The starting design is a helical minibinder of 80 residues that lays its first and third helices against a largely hydrophobic patch on its target, a type 11 methyltransferase from an Acidobacteriota bacterium. All structures and binding outcomes here are computed predictions, and none has been measured in an assay.

Target sequence: MQVLDIGCGKNKRLGAIGMDRIALTGVDVVHDLDVFPYPFADNTFDEIYATHVIEHVDSIVRAMEEIHRLAKPNGKVVVVTPHYSDFQSWNDPTHKWHLTTYSFRYFREDYESSYYSKARFKTEKIHIDMARLWRALGFQHLINFSLQHEALRSITKFWEGYLSLVVRAGAMTFVLRAIKECVGRDSAACAPNPTRHLNAETSRPRD

Starting design: SDADADLYRVMGEYFLEMYAMWKRGASPEDIARVHAKAKRENRRAARLLELGLLMYFMANEPGSPRAKELLRLMREVMLQ

Backbone model:
Amino acid sequence: MQVLDIGCGKNKRLGAIGMDRIALTGVDVVHDLDVFPYPFADNTFDEIYATHVIEHVDSIVRAMEEIHRLAKPNGKVVVVTPHYSDFQSWNDPTHKWHLTTYSFRYFREDYESSYYSKARFKTEKIHIDMARLWRALGFQHLINFSLQHEALRSITKFWEGYLSLVVRAGAMTFVLRAIKECVGRDSAACAPNPTRHLNAETSRPRD
Amino acid sequence: SDADADLYRVMGEYFLEMYAMWKRGASPEDIARVHAKAKRENRRAARLLELGLLMYFMANEPGSPRAKELLRLMREVMLQ
């Protein structure tokens, strides 16, 4: 099993290949995450972790496309980033993005506005950690329950849009599966074909 | 923890039951009886059920008389 830890810093996952822009103890590959391509072959990793990294990159779309390239078909990709309501994430002047539970839906096969990228991921899980008070009161359980049930996702949307600046979250975790088109048995690992609803206009930033 | 696992289990199981009843057109009275059963099992779970359904109705059916009646009955269950 091949595991990549992107932006590993000094807390690299045991047994992973660690990549970071800074040469720290435990970093196996020194590479700027805004410089492409990342220095690995297509379809290399069974698991890729991007923990407190994606909020720093110049282009989330481009970084996710590289992560998709590096993942094996059905490879696990774990992204951990602050929820936009975590006020402490606004303290860090190097944070370029403040994200929501909806921020990665643009890579889903079943989302009609998935035209920024051809890369597709199945969202396996979204998990929200909340501040200690709200966790103790049970809000964390309610919101994570509603994230597991698409028919109830409006509960999450209501919290996120109306309450989250008071009932604050902290870390937000996405567990994704890379969906890849099977091209040939020797050159690509197989995954179910992505849907054919890709738009002609991709990678056009709006911010 | 075991207490958090129990809270999550009770809330989730009853939420799905009550939501299915709502979608089938069950009366507010019938749904509130299930909520009262949930309260007897885990009071914190019953409070989260009330809160979750409130948020669901605010998002999807604001002003529904049926939803208002259910919310009224659930509040009565919690105040007993």

Along the binder's helix 1, D4, L7 and Y8 gather around the target's H141, while M11, F15, L16 and Y19 cover a stretch that includes the target's L142, F145 and L152. From helix 3, L48 rests on the target's G138, L51 meets F139 and L142, and M55 lies against I155, F158 and W159. Throughout, residues numbered above 100 belong to the target and the rest to the binder.

The first round tries L7->N + L48->R, replacing the leucines that lie against the target's H141 and G138, respectively. This variant shows poorer predicted binding, so the starting design remains the running best. N7 only grazes H141, while R48 stays on G138 and adds a hydrogen bond to H141. Elsewhere, R44 loses its hydrogen bond to the backbone of A136, and M55 comes off F158. The new polar contact probably does not repay the lost packing, though the effects of the two changes cannot be separated.

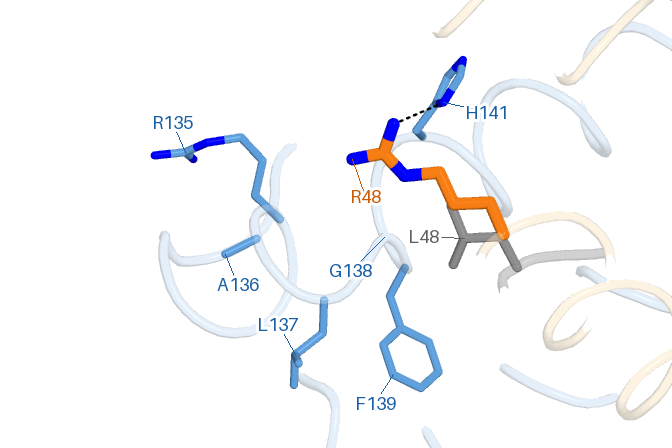
L48->R beside target residues A136, G138 and H141, with the old side chain in gray, the new one in orange and the target's residues in blue. In every panel, a dashed line is a polar contact in that particular model; the text goes by what most predictions agree on, which may be fewer bonds.

Next comes A59->L, at a helix 3 alanine that sits against the target's F158. Given this change, the model would expect diminished binding, and the alanine stays. The leucine reaches S154 and I155 as well as F158, but helix 1 changes its grip. D4 and Y8 gain contacts with H141 and N144, while M11 loses L142, F15 loses I155 and L16 loses F145. The extra bulk may tilt the binder at the expense of hydrophobic packing on the other helix.

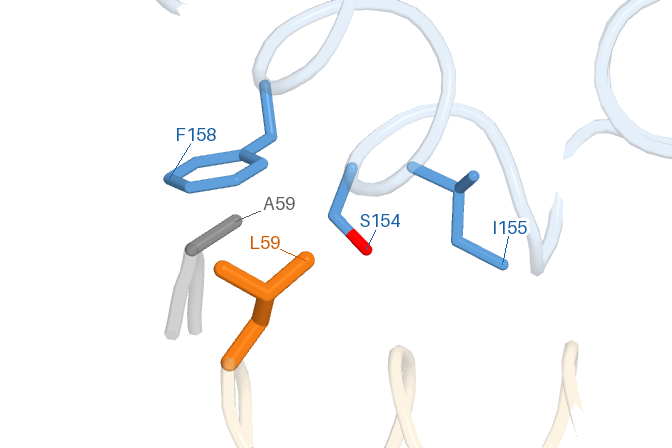
A59->L with the target's S154, I155 and F158.

F15->W alters the middle of helix 1, where the phenylalanine lies among the target's F145, L152 and I155. What it produces is weaker predicted binding, and it is set aside. The model cannot place this variant on the target with confidence, so there are no new contacts to interpret. One possibility is that the indole is too large for the space the phenyl ring occupies.

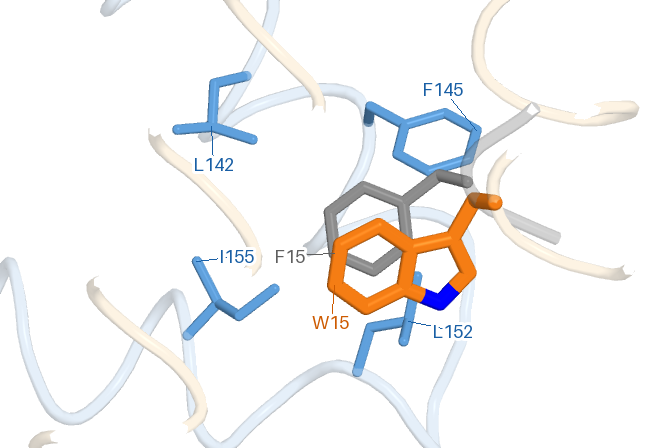
F15->W among the target's L142, F145, L152 and I155.

In the following round, D4->T + M11->V replaces an aspartate that touches the target's H141 and a methionine that spans L142 and F145. The prediction: a far worse binder, and neither change is kept. Again the binder has no reliable placement. Valine is shorter than methionine, and both new residues branch at the beta carbon, which helices tend to dislike. Lost reach and a less stable helix are both plausible, but the result cannot be pinned on either change.

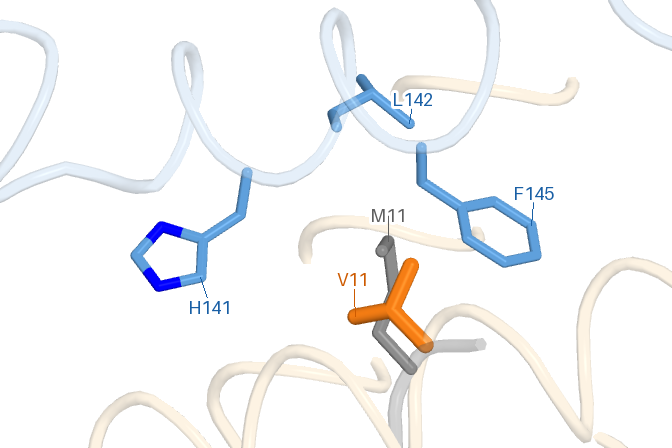
M11->V near the target's H141, L142 and F145.

Y19->V takes us farther along helix 1, where the tyrosine leans on A151 and L152 in a target loop. When it is introduced, predicted binding improves, and this variant becomes the running best. V19 keeps only the contact with L152, but L16 now reaches L152 too, and D4 gains a hydrogen bond to H141. A smaller side chain against the loop may let the whole helix settle more comfortably.

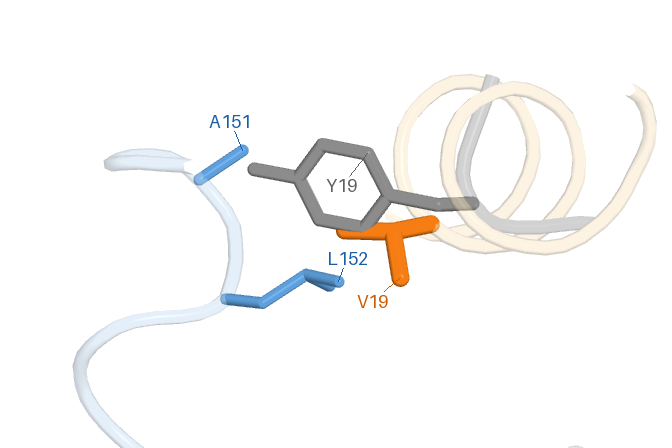
Y19->V next to the target's A151 and L152.

On that background comes Y8->Q + E17->R. Y8 lies against the target's H141 and F145, whereas E17 makes no lasting contact with the target. The double variant shows better predicted binding, and both changes are carried forward. Q8 merely brushes H141 and F145, and R17 engages the target no more than the glutamate does, so the contacts do not explain the gain. The charge reversal could act through the binder's own electrostatics, but either change might be responsible.

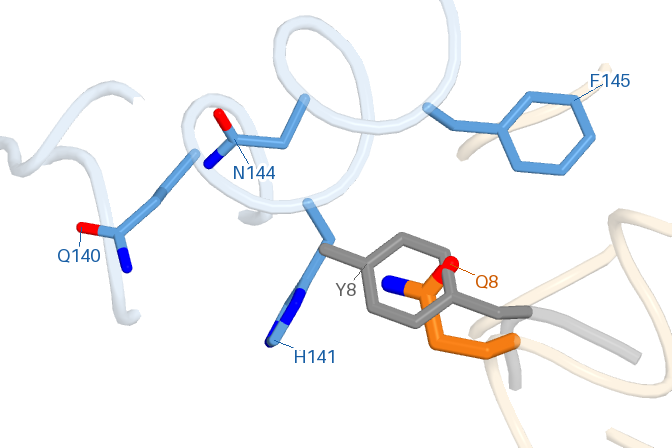
Y8->Q with the target's Q140, H141, N144 and F145.

L49->I swaps one isomer for another at a helix 3 position that has no consistent contact with the target. Here the model expects improved binding, and I49 joins the running best. The isoleucine also stays out of the interface, but over on helix 1, L16 picks up contact with the target's F145. The effect is presumably indirect, perhaps an adjustment in how the binder's helices fit together.

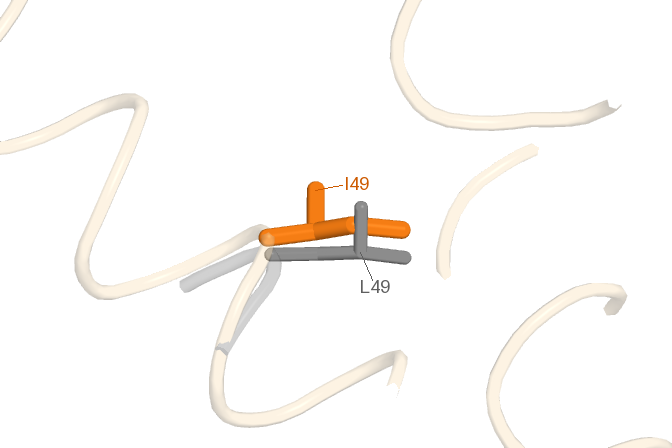
L49->I in the binder, with no target residue near enough to be drawn.

M11->I + M55->W then exchanges two methionines, the first lying on the target's L142 and F145, the second on I155, F158 and W159. What the pair produces in the model is much weaker binding, so both methionines remain. W55 keeps the old partners and adds F139, L142 and L163, and Q8 now packs against H141 and hydrogen bonds to it. I11, however, loses L142. The branched isoleucine may fit poorly, or the tryptophan may wedge the surfaces apart. Either way, a longer list of contacts need not mean a better fit.

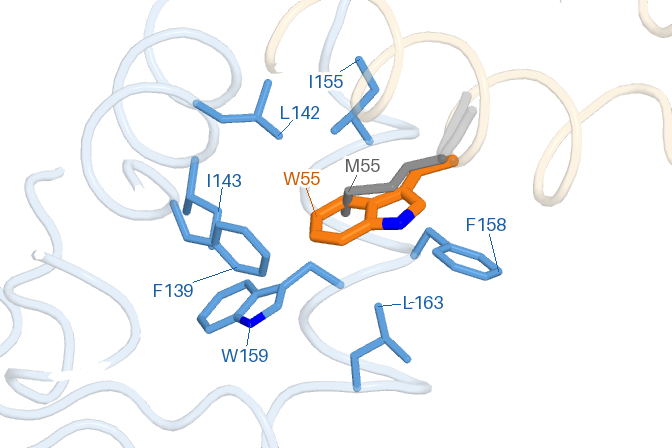
M55->W amid the target's F139, L142, I155, F158, W159 and L163.

M58->Y puts an aromatic ring where a helix 3 methionine touches the target's F158. With it in the running best, computed binding declines, and the change is dropped. The tyrosine still meets F158 but finds no new partner, and F15 loses its contact with L142. A rigid ring may adapt to F158 less easily than a flexible chain, with the strain felt across the interface.

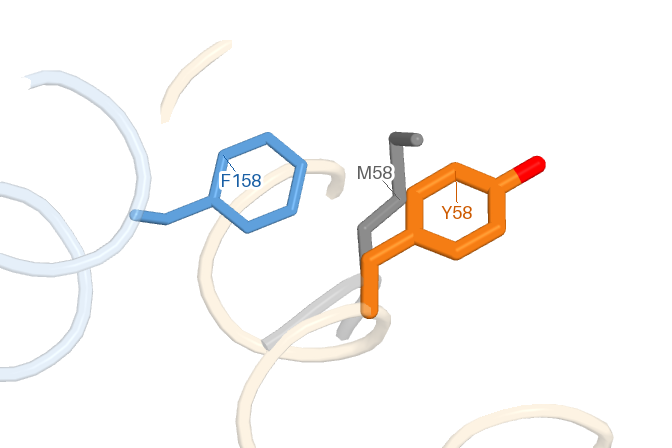
M58->Y beside the target's F158.

The next change is L51->M, at the helix 3 leucine that bridges the target's F139 and L142. The modelled result: essentially no change in binding, and L51 is retained. M51 holds F139 but lets go of L142, while M55 takes up F139 and L142 and leaves W159. The neighbouring methionine seems to compensate, which would explain why the rearrangement comes out about even.

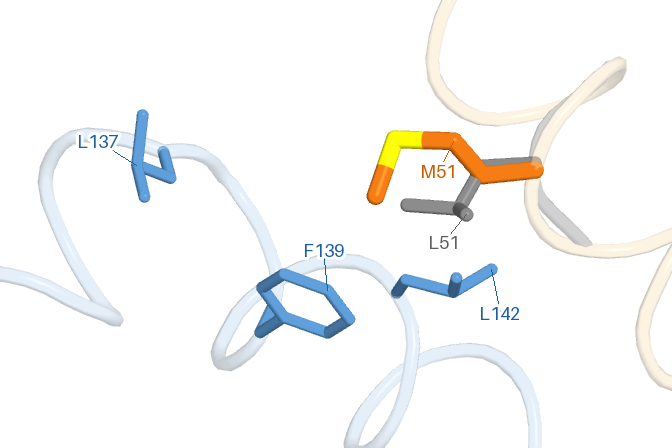
L51->M with the target's L137, F139 and L142.

Q8->Y + R44->Q returns the tyrosine to position 8 and removes a charge from helix 3. In the running best, Q8 only skims the target's F145 and Q148, and R44 is in similarly light contact with R135, A136, G138 and H141. The variant shows about the same predicted binding and is not adopted. Y8 lies on H141 and F145 and hydrogen bonds to H141, Q44 just reaches H141, and M11 loses L142. Gains and losses may cancel. Since both rounds at position 8 include a second change, neither settles whether glutamine or tyrosine is preferable.

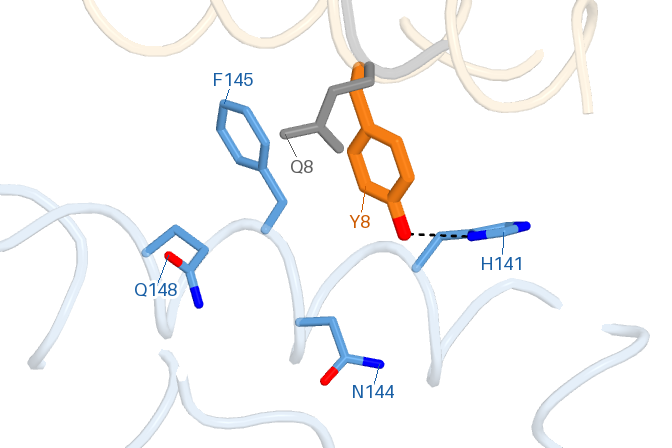
Q8->Y near the target's H141, N144, F145 and Q148.

G12->S adds a small side chain in helix 1, where the glycine is only marginally in touch with the target's F145. Given the serine, the model would expect binding to be more or less unaltered, and the glycine stays. S12 does make proper contact with F145, but D4 no longer packs against H141. There appears to be room for a small residue here, with little to gain from it.

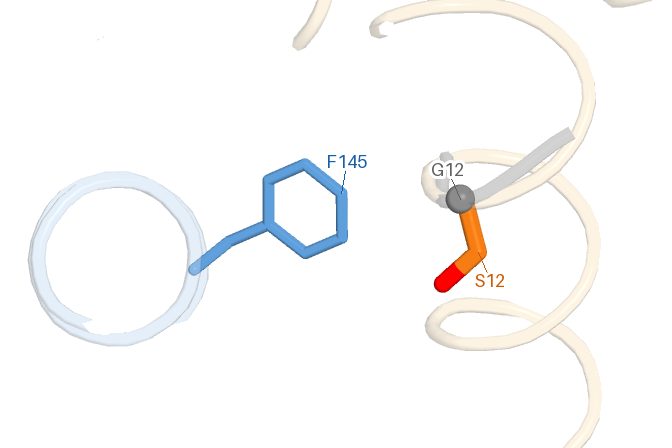
G12->S next to the target's F145.

D4->Y + L16->F brings two aromatic rings into helix 1. D4 both touches and hydrogen bonds to the target's H141, and L16 nestles among F145, H149 and L152. These changes produce far weaker predicted binding and are discarded. Y4 stays against H141 without the hydrogen bond, and F16 gives up F145 to lie on the loop residues H149, A151 and L152. Losing the polar anchor or the hold on F145 could each be costly, and this round does not distinguish them.

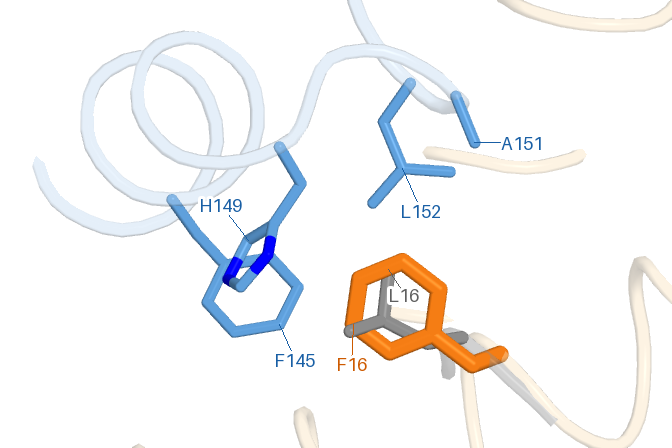
L16->F among the target's F145, H149, A151 and L152.

F15->M revisits the phenylalanine, which in the running best contacts the target's L142, F145, L152 and I155. The prediction: no real change in binding, so F15 is kept. The methionine holds all of those partners except I155. Taken with the tryptophan result, this suggests that the site needs a hydrophobic side chain of suitable size more than it needs an aromatic ring.

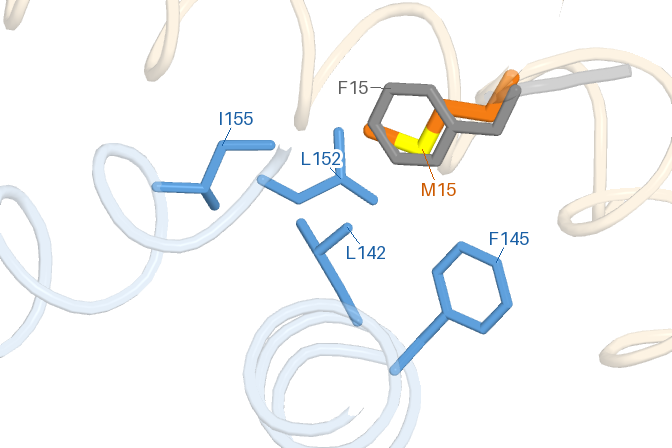
F15->M with the target's L142, F145, L152 and I155.

M11->W changes only the methionine that lies across the target's L142 and F145. When it is introduced into the running best, predicted binding declines sharply, and M11 stays. W11 keeps both partners, and L51 and M55 gain contacts with G138 and L142, respectively, but D4 and L7 both come away from H141. The large ring probably props the start of helix 1 off the target. Valine and isoleucine here also appear in much poorer variants, which fits a need for a slender, flexible chain, although only tryptophan is tested alone.

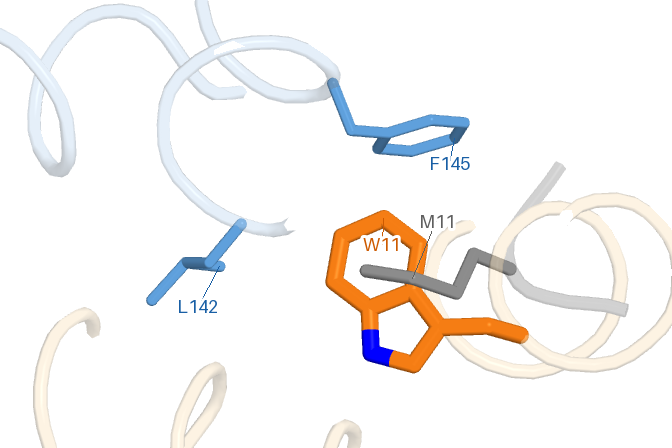
M11->W against the target's L142 and F145.

The best design overall carries Y8->Q + E17->R + Y19->V + L49->I. It is predicted to bind far better than the starting design, and its interface is modelled with confidence.

Final design: SDADADLQRVMGEYFLRMVAMWKRGASPEDIARVHAKAKRENRRAARLIELGLLMYFMANEPGSPRAKELLRLMREVMLQ

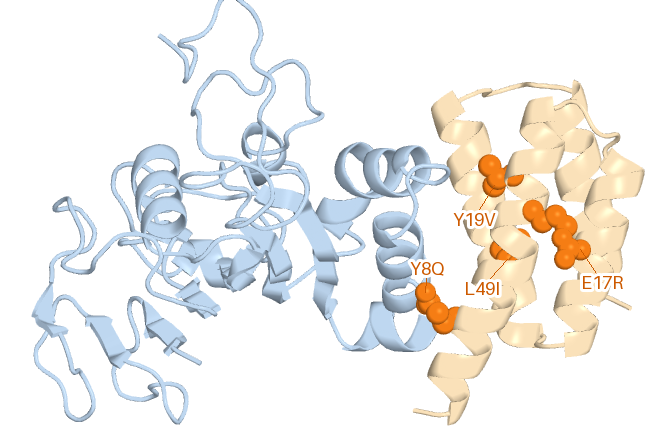
The whole final complex, with the target in pale blue, the binder in pale orange and the side chains that differ from the start as orange spheres.

What the predictions favor against this target is a pair of helices presenting moderately sized hydrophobic side chains to its F139, L142, F145, L152, I155 and F158. On the binder's helix 1, that means methionine at 11, phenylalanine or methionine at 15, leucine at 16, and a compact valine in preference to tyrosine at 19. On helix 3, it means leucine or methionine at 51, methionines at 55 and 58, a small alanine at 59, and isoleucine at 49, outside the interface. Around this core, the best model has D4 and L7 on the target's H141, L48 on G138 and Y56 on I155, with hydrogen bonds from D4 to H141, R47 to the backbone of L137, and N60 to S154. Q8 and R17 are favored as a pair, for reasons the contacts leave open.

The predictions mainly disfavor added bulk within the interface, such as tryptophan at 11 or 15, tyrosine at 58 and leucine at 59. Less certainly, because the changes come in pairs, they also argue against beta-branched residues at 11, tryptophan at 55, aromatic rings at 4 and 16, and polar replacements for L7 and L48. On this surface, a larger side chain that gains contacts locally can cost the binder its modelled fit elsewhere, so the side chains to prefer are those that let both helices sit down together.